Mutating a nanobody against an amidohydrolase-related protein

The target is an amidohydrolase-related domain-containing protein, with this sequence: MIFDMHMHIENSTALGWQMSAEDCIRAMDEAGVERAAVMTLTDLPGLNPAGLELIAEACANHPGRLYGFLRLNPALLETSKELLTRAVQELGFRGLKLHPVSTLQHPGGAATIELVRHAGELGVPTLFHCGDEPLSTPLSVAQTAAACPDATIVLGHMGGYFHVDEAIDVAERHGNVVLETSAMPYPDKIRAAVVRIGADRVVFGSDGPVSSPALERQKVVIAGLGHEAADLVLGGNADRMLGLAA

The starting design is a 124-residue nanobody: QVQLVESGGGLVQAGGSLRLSCAASGRTFSDYNMGWFRQAPGKEREFVAAIGSFIGRTYYADSVKGRFTISRDNAKNTVYLQMNSLKPEDTAVYYCAANSGLLNPKTFANADYWGQGTQVTVSS

Folding the sequences together gives this model.
Amino acid sequence: MIFDMHMHIENSTALGWQMSAEDCIRAMDEAGVERAAVMTLTDLPGLNPAGLELIAEACANHPGRLYGFLRLNPALLETSKELLTRAVQELGFRGLKLHPVSTLQHPGGAATIELVRHAGELGVPTLFHCGDEPLSTPLSVAQTAAACPDATIVLGHMGGYFHVDEAIDVAERHGNVVLETSAMPYPDKIRAAVVRIGADRVVFGSDGPVSSPALERQKVVIAGLGHEAADLVLGGNADRMLGLAA
Amino acid sequence: QVQLVESGGGLVQAGGSLRLSCAASGRTFSDYNMGWFRQAPGKEREFVAAIGSFIGRTYYADSVKGRFTISRDNAKNTVYLQMNSLKPEDTAVYYCAANSGLLNPKTFANADYWGQGTQVTVSS
Repeated sequence: MIFDMHMHIENSTALGWQMSAEDCIRAMDEAGVERAAVMTLTDLPGLNPAGLELIAEACANHPGRLYGFLRLNPALLETSKELLTRAVQELGFRGLKLHPVSTLQHPGGAATIELVRHAGELGVPTLFHCGDEPLSTPLSVAQTAAACPDATIVLGHMGGYFHVDEAIDVAERHGNVVLETSAMPYPDKIRAAVVRIGADRVVFGSDGPVSSPALERQKVVIAGLGHEAADLVLGGNADRMLGLAA
Repeated sequence: QVQLVESGGGLVQAGGSLRLSCAASGRTFSDYNMGWFRQAPGKEREFVAAIGSFIGRTYYADSVKGRFTISRDNAKNTVYLQMNSLKPEDTAVYYCAANSGLLNPKTFANADYWGQGTQVTVSS
């Protein structure tokens, strides 16, 4: 069973991209992906619930296939906490998505820490956009990982093109950190992560449907993992992390 | 089906220690969040501690934080509760619980499977 931890749904034409729930399902089917975490691409949910409603509808229309991550803005802390609670407790959402660059919110800032702590109390992980940009580096996110040891922190893109070794270092230092493989171009760094932190803290993601889940899956396949480690990375870890394994 | 069997309860003097064990049988133990609850005579069952199926995150009730430690051994299908610095207020029947959903102390009270309980008595 293969679980894509990082897919986007968006109905806005402002980005010029087609990212419907049906686009995600098609890309998943082509890649042999059974389950995916889905989230919006924009940071509207703090002022406008349309993002929550879009993801909730997509998940309801594709039960057992799509699982919602609510993308929120720490600058709107109390509204964000209320929406996350409703999403998880009433609508079956399984995670929080944060993008420090697009919201201009430092990933180690007080509002971010409080929102991530709230996610941890709800039992759901936080997926950070965590690549090469100054506000999204693994070391910047590590501040929140340290402040919220009871929360699961997923480094989206595991440090990207130039910070992947830093991401692995952060995960080695902080046992609540999980590395997500999308948009990180080096298959040998997936193997290095597994060797250094264990197979149970690495998860497959594609950043699809615009990025190809099939190509991103192949990156994991060619990393040279053993069958047991590959099964964990491709889906077993995500199932357990999101409370879906049993 | 998951069956849970607690052991390690007994009588101990205040300030002493006990280690509870909960052996699980049936389905894959590693997929379940595990927890401990307790119920004193005349009181409602209360949350004590929980440990996650993913990366082993732990939660503790404020009344036991710093004194109790939950752990799990997936190879032995067993969850443990190390109870140190015991107080007469810790006297209760202790129950093991297994839950397949999210690790959340508020929802863990409706866990999928429960053990029969083991008595812990702390004398003054």

All structures and outcomes here are computed predictions, untested by experiment. Residues are numbered sequentially along each chain, without an antibody numbering scheme.

The nanobody uses all three binding loops. In CDR1, Asp31 forms a salt bridge with target Arg240, and Tyr32 rests on target Ala246. In CDR2, Phe54 and Ile55 lie against a patch that includes target Val178, Arg201 and Met241, while Arg57 and Tyr59 hydrogen-bond to the target's backbone. In CDR3, Ser100 meets target Ala246, Leu102 sits by target Val124, and Asn104 hydrogen-bonds to the backbone of target Leu122. Each round mutates the best design so far, called the parent, and is judged against it.

Round 1. The binder takes Ile55→Gln, Leu103→Lys and Pro105→Asn. Ile55 rests on target Asn176 and Arg201, Leu103 grazes target Leu122 and Gly123, and Pro105 brushes target Glu121. By prediction, these mutations may render the binder far less potent at binding than the parent. The variant has no reliable placement on the target. Making three nonpolar side chains polar may cost packing, but their effects cannot be separated.

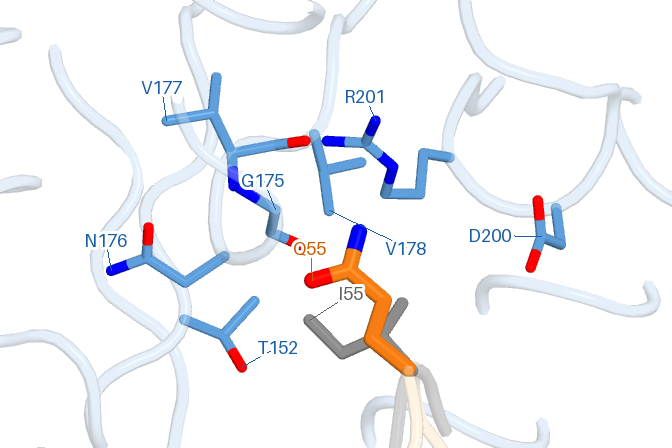
Ile55→Gln is laid onto the parent's pose near target Asn176 and Arg201, with the old side chain gray, the new one orange and target residues blue. The close-ups each come from a single predicted structure, whose polar contacts are dashed; the description keeps to bonds found in a majority of the models.

Round 2. Leu102→Phe changes a CDR3 residue that lies against target Arg94, Val124 and Leu242. Scoring it suggests much poorer predicted binding, and no dependable complex emerges. Both side chains are hydrophobic, so the likely issue is shape: a larger, rigid ring may not fit where leucine does.

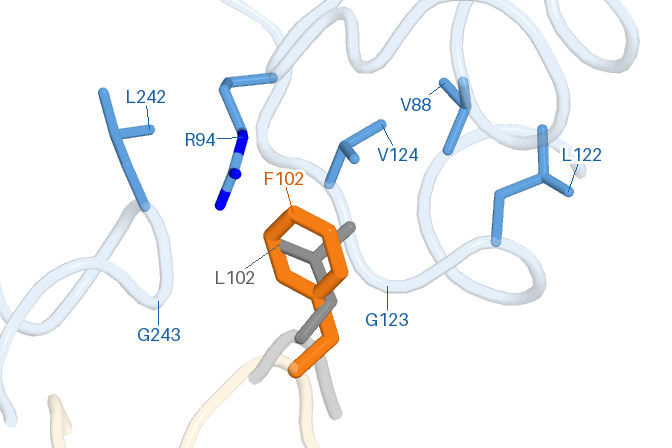
Leu102→Phe is shown with target Arg94, Val124 and Leu242.

Round 3. Phe54→Tyr adds a hydroxyl to the CDR2 ring nestled among target Val178, Asn237, Arg240 and Met241. With the parent as the baseline, it sharply lowers predicted affinity. The binder's position becomes uncertain. This partly hydrophobic site plausibly resists a polar group, which must shed water to enter.

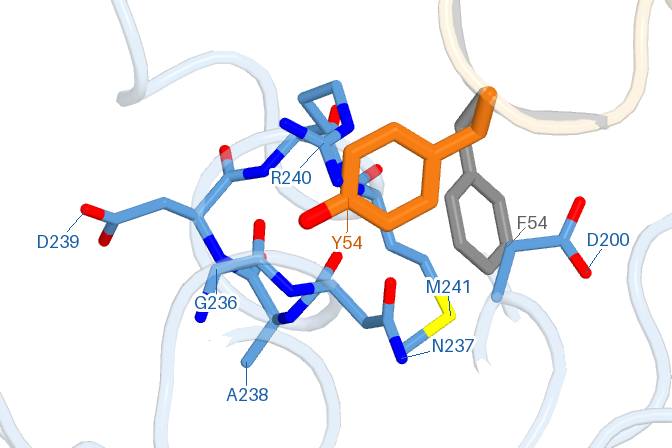
Phe54→Tyr is overlaid on the parent's pose beside target Asn237, Arg240 and Met241.

Round 4. Ser53→Glu replaces a CDR2 serine that only skims target Arg240. It may leave the binder, as modelled, much less potent at binding than the parent. No trustworthy pose is found. A nearby arginine does not guarantee a salt bridge, and the longer side chain may instead crowd the loop beside binder Phe54.

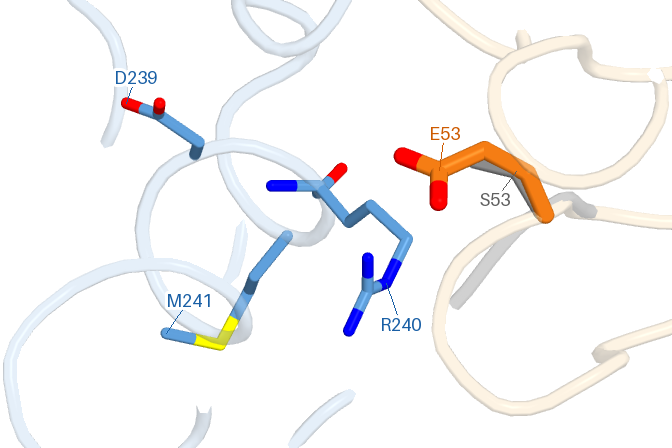
Ser53→Glu is laid onto the parent's pose near target Asp239, Arg240 and Met241.

Round 5. Asp31→Phe replaces the CDR1 residue that pairs with target Arg240 and touches target Ala245 and Ala246. Scoring the mutation points to far poorer computed binding, with no convincing bound arrangement. Phenylalanine cannot form the salt bridge, which probably matters, though its bulk could also contribute.

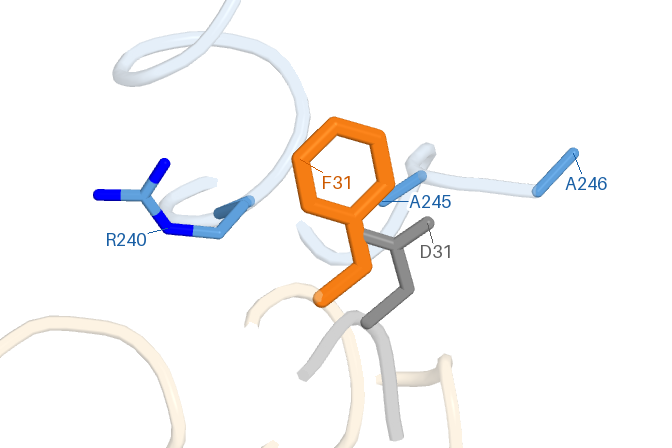
Asp31→Phe appears with target Arg240, Ala245 and Ala246.

Round 6. Phe54→Asn puts a small amide in place of the ring contacting target Val178, Asn237, Arg240 and Met241. Against the parent, it greatly lowers expected affinity, and the binder cannot be placed with confidence. As with tyrosine, polarity seems unwelcome here, and asparagine also offers less surface for packing.

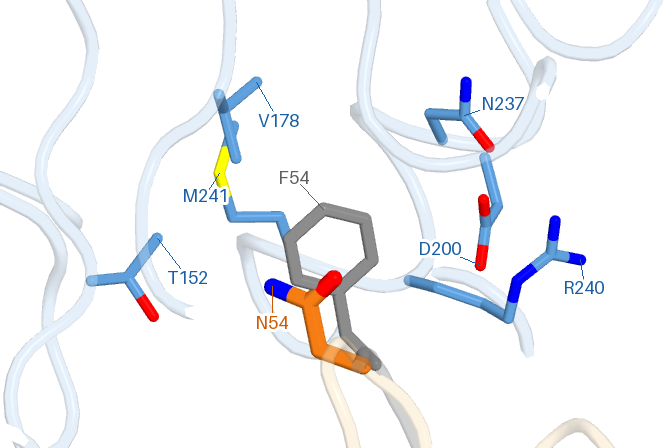
Phe54→Asn is superimposed on the parent's pose among target Val178, Asn237, Arg240 and Met241.

Round 7. Tyr59→Lys changes the CDR2 residue that hydrogen-bonds to the backbone of target Gly120. The prediction is that it may render the binder more potent at binding than the parent, and the variant becomes the new parent. Lys59 keeps that bond, while binder Ile55 loses contact with target Asn176. A flexible, positive side chain may suit a region bordered by the target's acidic Glu121 and Asp150, although no salt bridge appears.

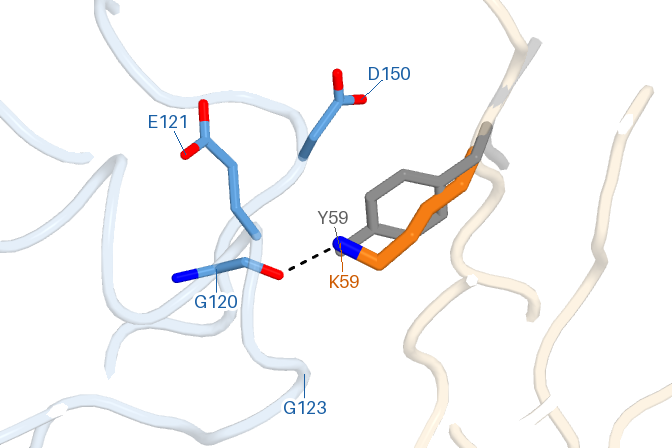
Tyr59→Lys is shown near target Gly120, Glu121 and Asp150.

Round 8. Lys59→Tyr, Leu102→Ile and Asp112→Lys come together. In the parent, Lys59 bonds to the backbone of target Gly120, Leu102 leans on target Val124, and Asp112 in CDR3 has no lasting target contact. Scoring the set suggests much poorer predicted binding, without a reliable pose. Tyrosine at position 59 allows a defined pose in the starting design, so isoleucine's different branching or the charge reversal probably contributes.

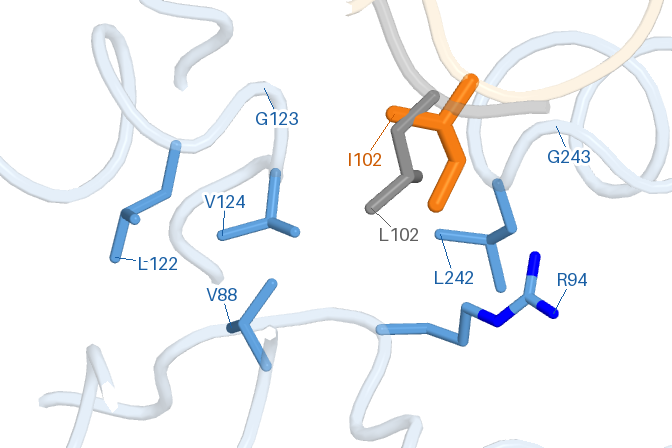
Leu102→Ile is drawn with target Arg94, Val124 and Leu242.

Round 9. Arg57→Leu replaces a CDR2 arginine that hydrogen-bonds to target Thr152 and the backbone of target Asp150, and touches target Ala151. With the parent as the baseline, it raises predicted affinity and is carried forward. Leu57 lies against target Ala151 and Thr152, binder Ile55 regains target Asn176, and binder Lys59 adds a bond to the backbone of target Asp150. A compact hydrophobic residue may cover this surface more economically while leaving room for its neighbours.

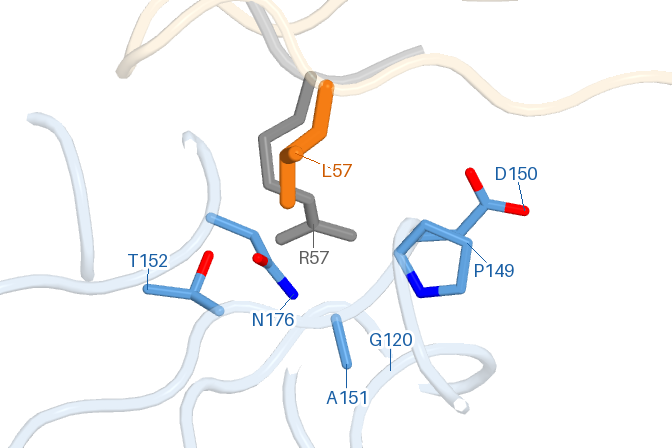
Arg57→Leu appears beside target Asp150, Ala151, Thr152 and Asn176.

Round 10. Thr58→Tyr enlarges a CDR2 residue in marginal contact with target Asp150. It may make the modelled binder less potent at binding than the parent, so it is dropped. Tyr58 still only grazes that aspartate, and binder Leu102 gains contact with target Gly123. These contacts do not explain the decline.

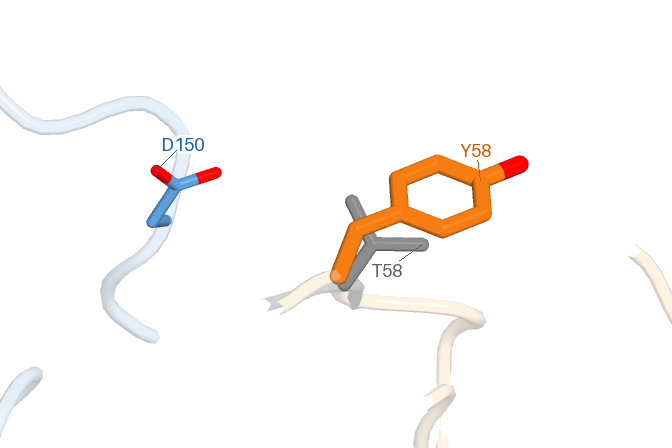
Thr58→Tyr is shown with target Asp150.

Round 11. Leu103→Phe alters a CDR3 residue that lightly brushes target Gly120, Leu122 and Gly123. Scoring it suggests essentially unchanged predicted binding, and the parent stays. Phe103 skims the two glycines, and binder Ser53 now rests on target Arg240. Meanwhile, binder Lys59 loses its bond to target Asp150, and binder Ser100 leaves target Ala246. Position 103 seems peripheral enough to accept either hydrophobic residue.

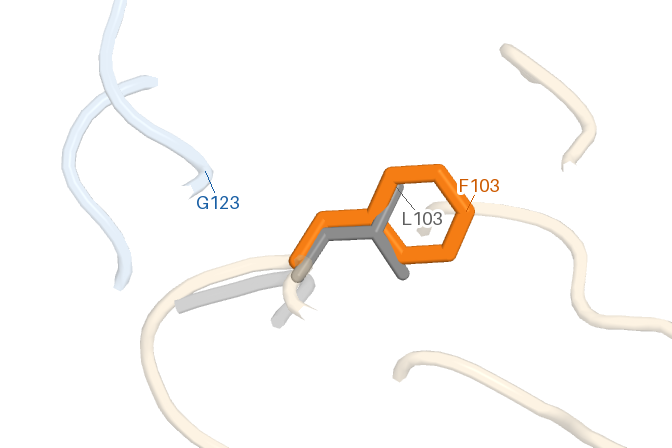
Leu103→Phe is drawn beside target Gly123.

Round 12. The mutations are Ser53→Arg, Phe54→Asp and Leu102→Phe. Ser53 grazes target Arg240, Phe54 occupies its site by target Val178 and Met241, and Leu102 contacts target Arg94 and Val124. Relative to the parent, the combination steeply lowers computed affinity and yields no credible pose. Leu102→Phe is already unfavorable alone in round 2, and a charge replacing the Phe54 ring probably adds to the cost. The effect of binder Arg53 is not isolated.

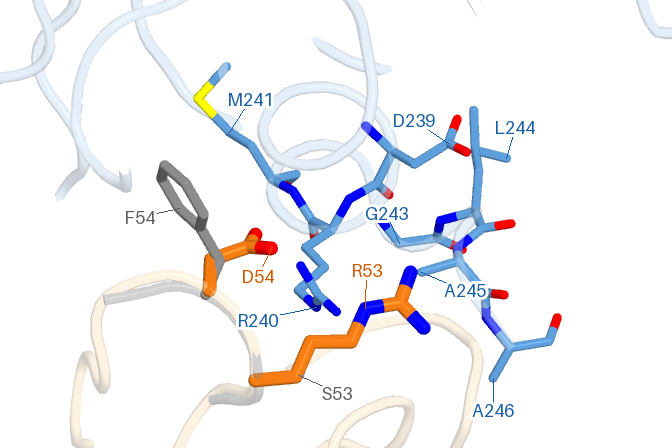
Phe54→Asp and Ser53→Arg are laid onto the parent's pose near target Asp239, Arg240 and Met241.

Round 13. Phe54→Ser shrinks the side chain lying against target Val178, Asn237, Arg240 and Met241. By prediction, it may render the binder far less potent at binding than the parent. The bound geometry is unresolved. Serine presumably leaves most of the ring's space empty and offers a hydroxyl where nonpolar surface is preferred.

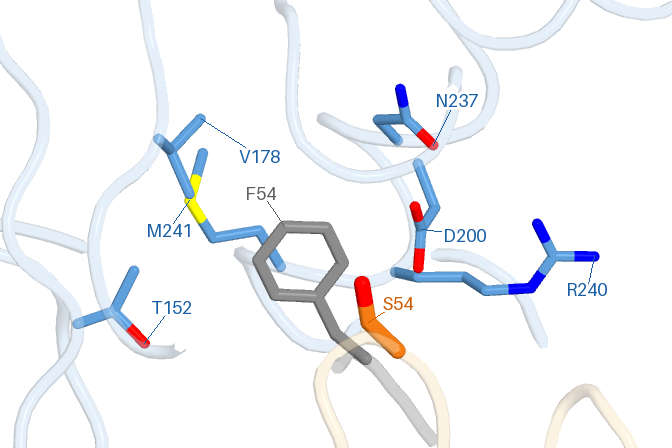
Phe54→Ser is overlaid on the parent's pose among target Val178, Asn237, Arg240 and Met241.

Round 14. Ile55→Arg, Leu57→Arg and Lys59→Tyr all fall in CDR2. Ile55 touches target Asn176 and Arg201, Leu57 covers target Ala151 and Thr152, and Lys59 bonds to the backbones of target Gly120 and Asp150. Scoring the trio suggests far poorer predicted binding, with no dependable placement. Two favorable mutations are undone, and binder Arg55 may be repelled by target Arg201, though the share of each is unknown.

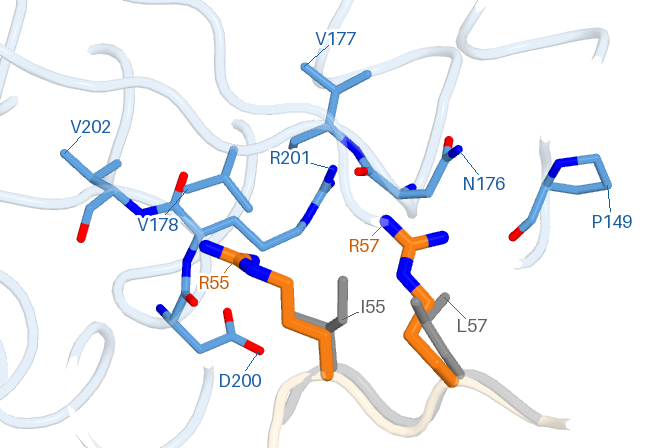
Leu57→Arg and Ile55→Arg are superimposed on the parent's pose near target Asn176, Asp200 and Arg201.

Round 15. Ile55→Arg is combined with Leu57→Gly and Leu102→Phe. On the target, Ile55 meets Asn176 and Arg201, Leu57 meets Ala151 and Thr152, and Leu102 meets Arg94 and Val124. Taking the parent as the baseline, the set greatly lowers modelled affinity, and no clear pose remains. Phe102 could suffice to explain this, but the added charge and the loss of the Leu57 side chain may also count.

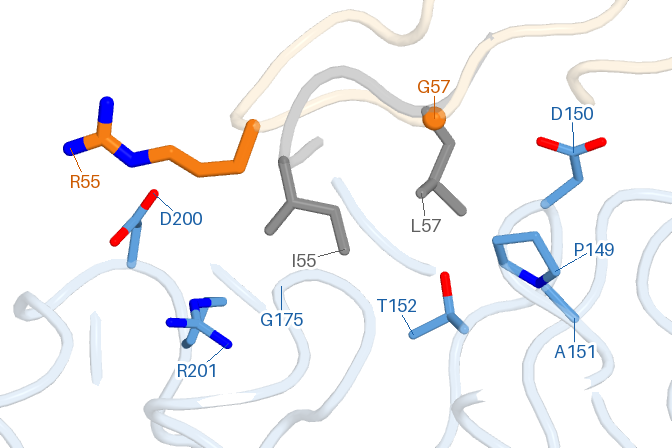
Ile55→Arg and Leu57→Gly are laid onto the parent's pose beside target Ala151, Thr152 and Arg201.

Round 16. Phe54→Thr swaps the ring contacting target Val178, Asn237, Arg240 and Met241 for a short, branched side chain. As computed, it may leave the binder much less potent at binding than the parent. The complex is again poorly defined. Threonine's single methyl group apparently cannot stand in for a broad nonpolar ring.

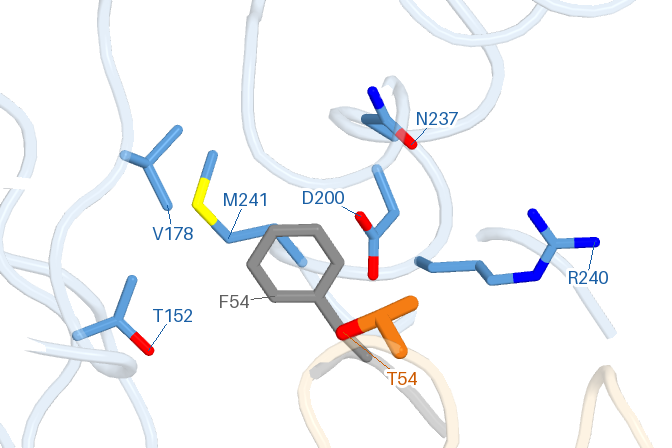
Phe54→Thr is overlaid on the parent's pose with target Val178, Asn237, Arg240 and Met241.

Round 17. The binder takes Ser53→Gly, Leu103→Phe and Phe108→Leu. Ser53 skims target Arg240, Leu103 brushes target Gly120, Leu122 and Gly123, and Phe108 in CDR3 makes no persistent target contact. Scoring these mutations suggests better predicted binding than the parent's, and all three are kept. The new residues themselves still touch the target little or not at all. However, binder Phe54 gains a backbone hydrogen bond with target Arg240, and binder Asp31 settles against that arginine while leaving target Ala245 and Ala246. Binder Leu57 trades target Thr152 for Asn176. Glycine may let CDR2 fit more closely around target Arg240. Leu103→Phe alone is neutral, but neither of the other mutations is tested singly, so the credit belongs to the set.

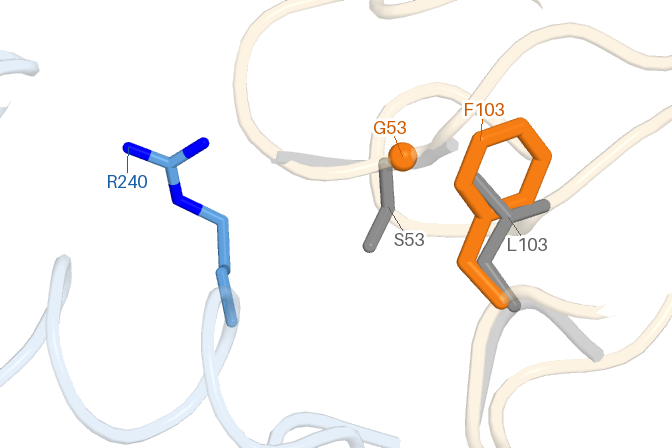
Leu103→Phe and Ser53→Gly are shown with target Arg240.

The best design overall comes from round 17. It carries Ser53→Gly, Arg57→Leu, Tyr59→Lys, Leu103→Phe and Phe108→Leu, has a confidently modelled interface, and is predicted to bind far better than the start.

Its sequence is: QVQLVESGGGLVQAGGSLRLSCAASGRTFSDYNMGWFRQAPGKEREFVAAIGGFIGLTKYADSVKGRFTISRDNAKNTVYLQMNSLKPEDTAVYYCAANSGLFNPKTLANADYWGQGTQVTVSS

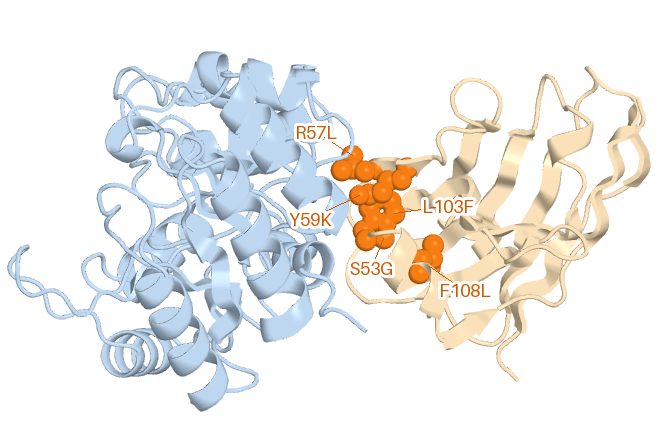
The whole final complex is shown with the target pale blue, the binder pale orange and the side chains that differ from the start as orange spheres.

Against this target, the predictions favor an interface built around binder Phe54, whose nonpolar ring sits among target Val178, Asn237, Arg240 and Met241, and binder Asp31, whose negative charge pairs with target Arg240. Aliphatic binder residues supply further packing: Ile55 on target Asn176 and Arg201, Leu57 on target Asp150, Ala151 and Asn176, and Leu102 on target Val124. Hydrogen bonds from binder Lys59 and Asn104 reach the target's backbone at Gly120 and Leu122, with lysine preferred to tyrosine at 59. Binder position 53 appears best kept small, while 103 accepts leucine or phenylalanine.

The predictions disfavor polar replacements at binder position 54, even tyrosine, as well as glutamate at 53, phenylalanine at 31 or 102 and, less severely, tyrosine at 58. Polar or charged residues at 55 also look risky, though that evidence comes only from combined mutations.